A nanobody against a DUF1828 domain-containing protein

The surface covered by the nanobody ran from a set of beta strands, where aromatic side chains lay beside an arginine, across an acidic loop to a helix. It belonged to a DUF1828 domain-containing protein from the Terrabacteria group. All structures and binding effects described here, however plausible, were computed and not measured.

Target sequence: MLDLYEAVKNCKLGAFLRTFENRIIITTLIFFKNYDESVALYIEPTDEENTYIISDCHSVTDYWETMYINPDDFKEQISKIGISFEDRCFNSKIYATNEQDLHSSIWRFIEKLFLLANIELLK

Starting nanobody: QVQLVESGGGLVQAGASLRLSCAASGSISSSRIRFMGWYRQAPGKQRELVAAIIGRRGHTNYADSVKGRFTISRDRAKNMVYLQMNSLKPEDTAVYYCNFVYLEGGSYEESWGQGTQVTVSS

Here is the predicted structure of the unmutated complex.
Amino acid sequence: MLDLYEAVKNCKLGAFLRTFENRIIITTLIFFKNYDESVALYIEPTDEENTYIISDCHSVTDYWETMYINPDDFKEQISKIGISFEDRCFNSKIYATNEQDLHSSIWRFIEKLFLLANIELLK
Amino acid sequence: QVQLVESGGGLVQAGASLRLSCAASGSISSSRIRFMGWYRQAPGKQRELVAAIIGRRGHTNYADSVKGRFTISRDRAKNMVYLQMNSLKPEDTAVYYCNFVYLEGGSYEESWGQGTQVTVSS
Repeated sequence: MLDLYEAVKNCKLGAFLRTFENRIIITTLIFFKNYDESVALYIEPTDEENTYIISDCHSVTDYWETMYINPDDFKEQISKIGISFEDRCFNSKIYATNEQDLHSSIWRFIEKLFLLANIELLK
Repeated sequence: QVQLVESGGGLVQAGASLRLSCAASGSISSSRIRFMGWYRQAPGKQRELVAAIIGRRGHTNYADSVKGRFTISRDRAKNMVYLQMNSLKPEDTAVYYCNFVYLEGGSYEESWGQGTQVTVSS
């Protein structure tokens, strides 16, 4: 039985957490290169057991806009990363039955965000 | 140490509007503030987050019970946050608290105000 708030807290993202209804809002101490806004994430349960949605809260698209990166120039590279995109947010579905699987999934999601932020280097 | 002071509460009739303000005292750069929120606590209930501005770019979030009626906004130059409360209902009666979270020395610190009473009579 996974307590989502405590499991996310224990991930030690250097974060502060806020619970807004069923959503945990995570403001991390993680920064993209040459950027002074920290990466924000949110995670919330779904209707399926042990299944969650994690989102980047516009972190990548805000970064691209600030750094004058046009994603249209990198469509093939972006598609190879294999991450869902809706309403300016990148999202992933996470399956986790324990704290360690949740932590691994969160860090893999963060890794994908870093690939997206460094999209110019993936040619 | 950032101190927060709320103002703008009062007694109003259902359907009225109020505007709450929260001012930060002390010297803090607006670039270090990463969360500004309004919470409320009714008698016998737990404190709940009703509206928030998240991050330096200022993405807003609202509780379902106040969407369309409440608007959170800020003045970054003055380190102030506001809550415009329209179409007030008796159920909105509570003490309203503001909360700032800011980056200090590599970690997040937070401050709370003392609260301002909002009472909505039917």

Residues were numbered sequentially along each chain, without an antibody numbering scheme. Each trial replaced nanobody residues in the running best, initially the starting design, and was compared with it.

The first trial changed His59 to Gln and Asn61 to His in CDR2. His59 had hydrogen-bonded to target His58 and Asp62, and Asn61 had rested on target Phe20. The pair was predicted to be harmless but no improvement, and was not kept. Gln59 lay against target Cys57 and His58, while His61 added target Ile25, so new packing may have offset the lost hydrogen bonds.

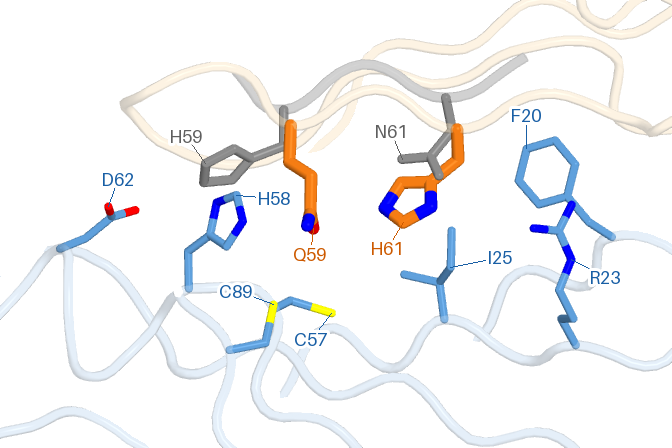
His59 to Gln and Asn61 to His, with old side chains gray, new ones orange, and target residues including Phe20, Ile25, His58 and Asp62 blue. In every panel, a dashed line is a polar contact in that particular model; the text follows the consensus of the predictions, so the two can differ.

The second trial changed Asn99 to Pro and Glu110 to Leu in CDR3. Both had held target Arg18, by a hydrogen bond and a salt bridge respectively. The variant ranked far lower and could not be placed reliably on the target. Neither new side chain could supply those bonds, and proline may also have distorted the backbone.

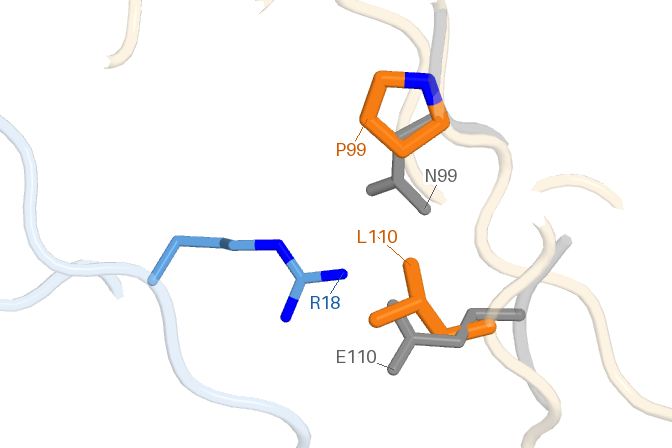
Asn99 to Pro and Glu110 to Leu beside target Arg18, overlaid on the earlier pose.

Next came Arg56 to Asp in CDR2, where the arginine had lain along target Asp36 and Glu37 and formed a salt bridge with the former. The replacement was predicted to destabilize the complex. No dependable binding arrangement emerged, plausibly because the acidic loop repelled another carboxylate.

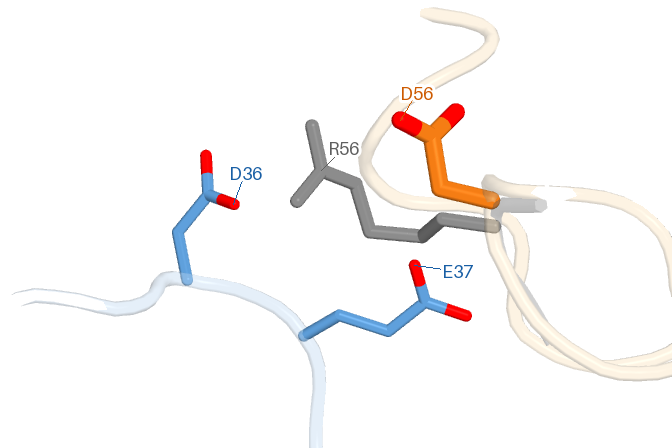
Arg56 to Asp beside target Asp36 and Glu37.

The fourth trial changed only Glu110, the salt-bridge partner of target Arg18, to Lys. This was predicted to be very harmful. The binding mode was uncertain, but the reversal had probably turned attraction to the arginine into repulsion.

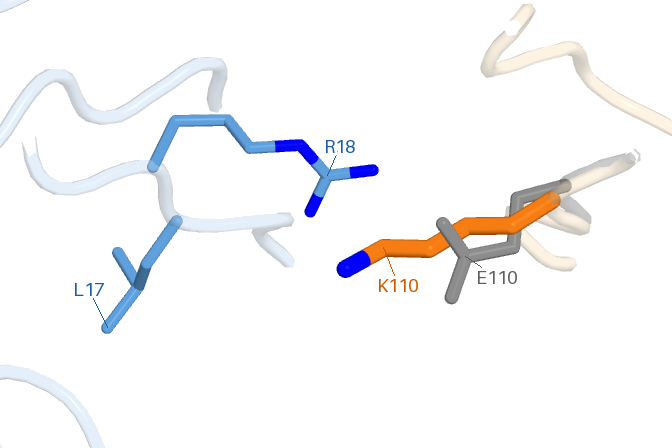
Glu110 to Lys near target Leu17 and Arg18, overlaid on the earlier pose.

In the fifth trial, Phe35 to Asn in CDR1 accompanied Asn61 to Asp. Phe35 had packed against target Phe16 and Arg18, and Asn61 against target Phe20. The design ranked lower. Asn35 hydrogen-bonded to target Thr27 and Asp61 formed a salt bridge with target Arg23, but these bonds perhaps failed to repay the lost aromatic packing.

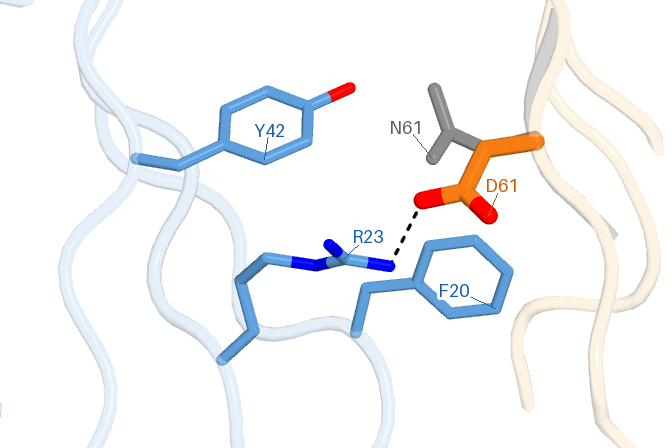
Asn61 to Asp among target Phe20, Arg23 and Tyr42.

The sixth trial combined Arg56 to Asn, Asn61 to Trp and Val101 to Ile. The original residues had touched the target's acidic loop, Phe20 and Phe16, respectively. The combination was predicted to destabilize the complex greatly, and gave no trustworthy structure. Lost charge or added bulk could have been responsible.

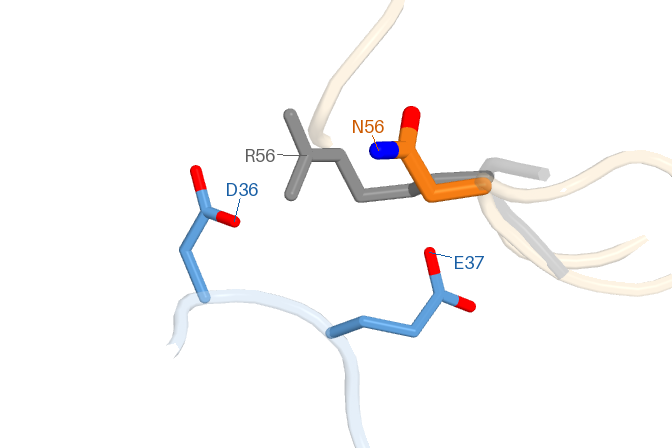
Arg56 to Asn beside target Asp36 and Glu37, overlaid on the earlier pose.

The seventh trial changed His59, hydrogen-bonded to target His58 and Asp62, to Tyr. This design ranked higher and became the running best. Tyr59 packed against target Cys57, His58 and Cys89, while nanobody Ile54 shifted from target Ile25 to Cys57. A broad aromatic ring seemed to suit this patch better than histidine or glutamine had.

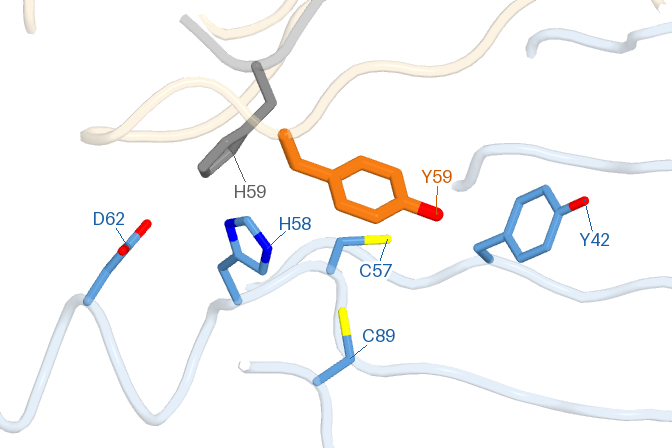
His59 to Tyr among target Tyr42, Cys57, His58, Asp62 and Cys89.

The eighth trial changed Arg34 to His and Arg57 to Ser. Arg34 had contacted target Thr27, Asp36 and Ser38. Arg57 had touched target Asp62 and paired with Glu65, but also lay near the target's positive Arg88. Together the replacements were predicted to be helpful, and both were carried forward. His34 met target Phe31, Glu37 and Ser38, while Ser57 hydrogen-bonded to target His58 and Asp62. Nanobody Arg56 also gained a salt bridge to target Glu37. The new bonds and relief of repulsion may both have contributed, though neither replacement was tested alone.

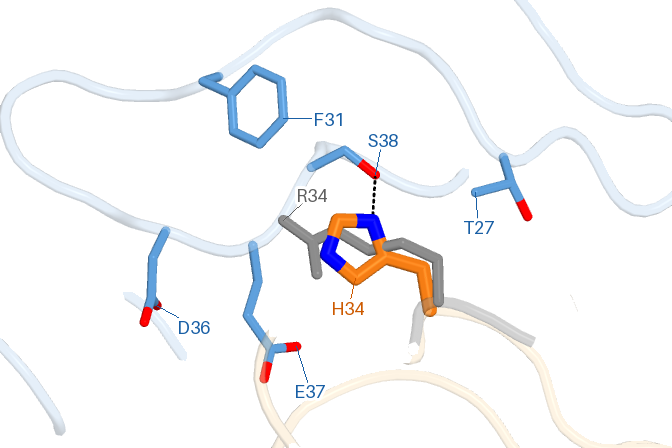
Arg34 to His among target Thr27, Phe31, Asp36, Glu37 and Ser38.

The ninth trial introduced Arg56 to Asn, Tyr59 to Leu and Tyr108 to Asn. Arg56 had spanned the target's acidic loop and helix, Tyr59 had covered its cysteine patch, and Tyr108 had contacted target Phe16, Thr27, Thr28, Leu29 and Ser38. The variant ranked far lower, with no clear placement on the target. Shortening three well-connected side chains at once probably removed too much of the interface.

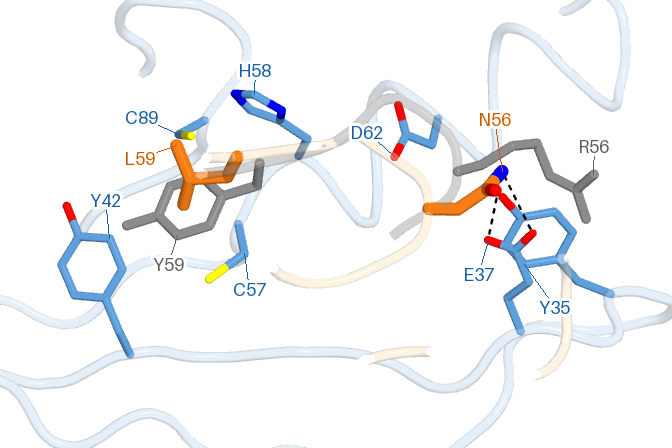
Arg56 to Asn and Tyr59 to Leu near target Tyr35, Glu37, Cys57, His58 and Asp62.

The tenth trial changed Val101, Ser107 and Glu110 each to Asp. Val101 and Glu110 had touched target Phe16, Glu110 had also paired with target Arg18, and Ser107 had no lasting contact. The set was predicted to stabilize the complex and entered the running best. Asp101 took over the salt bridge to Arg18 and hydrogen-bonded to target Thr27. Asp110 retained only its contact with Phe16, and Asp107 stayed free. Position 101 may have been a better place from which to engage the arginine, although its effect was not isolated.

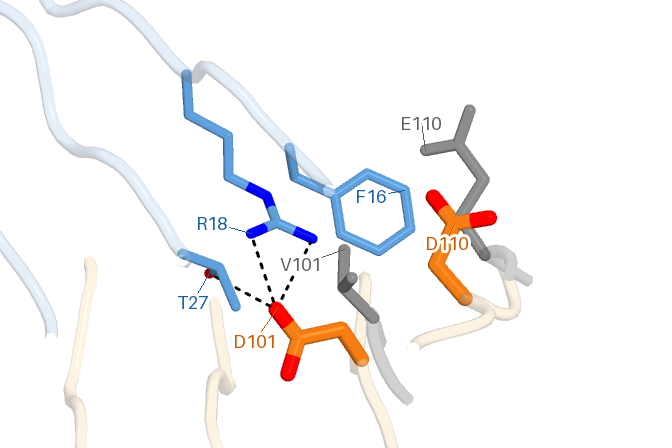
Val101 to Asp and Glu110 to Asp beside target Phe16, Arg18 and Thr27.

His34 to Ser and Phe35 to Asp followed, at positions that had rested against target Thr27 and Arg18, respectively. The pair was predicted to be very harmful, and left the binding mode unresolved. As in the fifth trial, losing the phenyl ring was a possible cause, even though the substitute was an acid near an arginine.

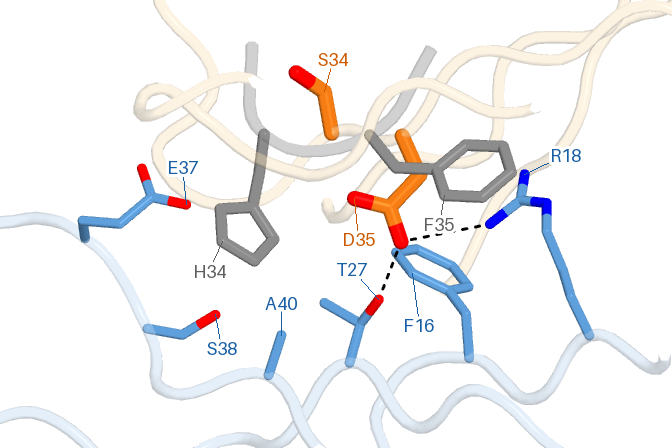
His34 to Ser and Phe35 to Asp near target Phe16, Arg18, Thr27 and Ser38.

The twelfth trial changed Ala52 to Leu and Arg56 to Asn. Ala52 had only grazed target Phe20 and Ile25, whereas Arg56 had formed salt bridges with target Asp36 and Glu37 and hydrogen bonds with target Tyr35 and Thr66. The design ranked far lower. Leu52 packed against Phe20 and Ile25, but nanobody Ile54 lost its contact with Ile25, and Asn56 kept only backbone hydrogen bonds. The added packing apparently could not replace the arginine's network, and may itself have crowded the site.

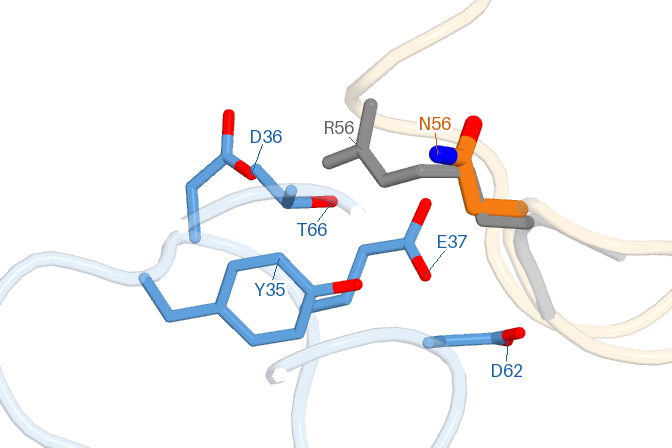
Arg56 to Asn among target Tyr35, Asp36, Glu37, Asp62 and Thr66.

The thirteenth trial combined Tyr59 to Arg, Asp107 to Gly and Tyr108 to Phe. Tyr59 had covered the cysteine patch, Asp107 had no regular partner, and Tyr108 had packed against target Ala15, Phe16 and Thr27 while hydrogen-bonding to target Ser38. These replacements were predicted to destabilize the complex severely. Arg59 reached target Tyr42 but lost Cys89, and Phe108 kept its packing without the hydrogen bonds. The loss of either tyrosine could have accounted for the result.

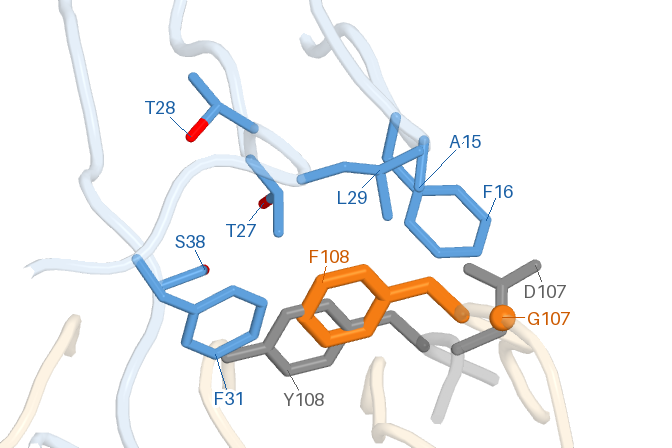
Tyr108 to Phe and Asp107 to Gly near target Ala15, Phe16, Thr27, Leu29 and Ser38.

The fourteenth trial changed only Asp107, which made no persistent target contact, to Gly. The variant ranked about level with the running best and was not adopted. Glycine found no partner either, suggesting that the preceding loss arose at position 59, position 108 or both.

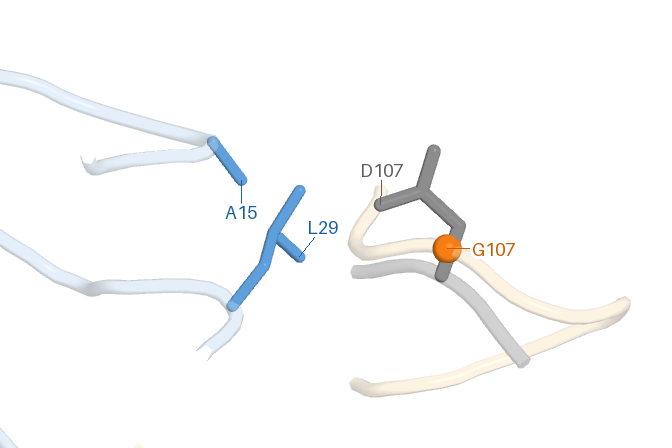
Asp107 to Gly, shown with target Ala15 and Leu29.

The fifteenth trial changed Ser57 to Trp and Asn61 to Leu. Ser57 had hydrogen-bonded to target His58 and Asp62, and Asn61 to target Arg23 while touching Phe20 and Tyr42. The pair was predicted to be very harmful. Trp57 lay against Asp62 and bonded to target Thr66, Leu61 met target Phe20 and Ile25, and nanobody Arg56 lost its salt bridge to target Glu37. The more hydrophobic side chains seemed to cost more in polar bonds than they returned in packing.

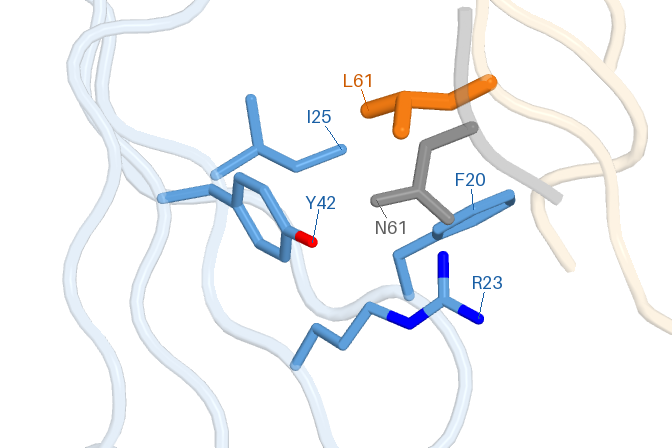
Asn61 to Leu among target Phe20, Arg23, Ile25 and Tyr42.

The best design overall came from the tenth trial. It carried His59 to Tyr, Arg34 to His, Arg57 to Ser, and Asp in place of Val101, Ser107 and Glu110. It ranked far higher than the start, with a confidently predicted interface.

Final nanobody: QVQLVESGGGLVQAGASLRLSCAASGSISSSRIHFMGWYRQAPGKQRELVAAIIGRSGYTNYADSVKGRFTISRDRAKNMVYLQMNSLKPEDTAVYYCNFDYLEGGDYEDSWGQGTQVTVSS

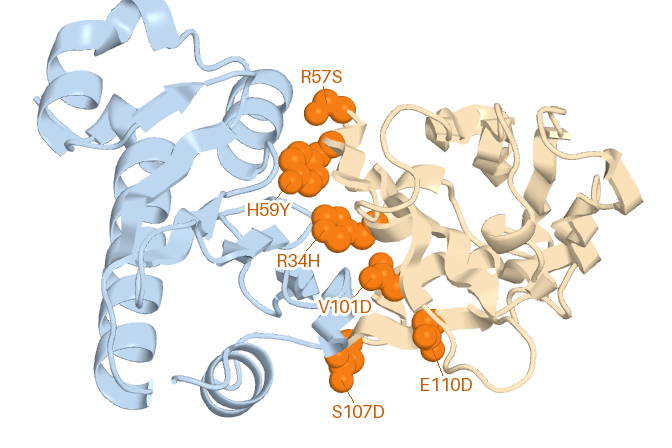
The final complex, with the target pale blue, the nanobody pale orange and side chains that differ from the start as orange spheres.

The predictions favored a binder that matched the target's charges locally. Arg56 served the acidic loop at target Asp36 and Glu37, while an acid, Asp101 in the best design, joined Asn99 in holding target Arg18. Aromatic rings supplied much of the packing: Phe35 against target Arg18, Tyr59 over target Cys57, His58 and Cys89, and Tyr108 against target Phe16, with hydrogen bonds to target Ser38. Small polar side chains appeared to suit nanobody positions 57 and 61, whereas position 107 tolerated change. The predictions disfavored charge reversal at 56 or 110. On the less direct evidence of combined replacements, they also argued against shortening Arg56, removing the aromatic rings or the Tyr108 hydroxyl, and placing bulky hydrophobic residues at 57 and 61.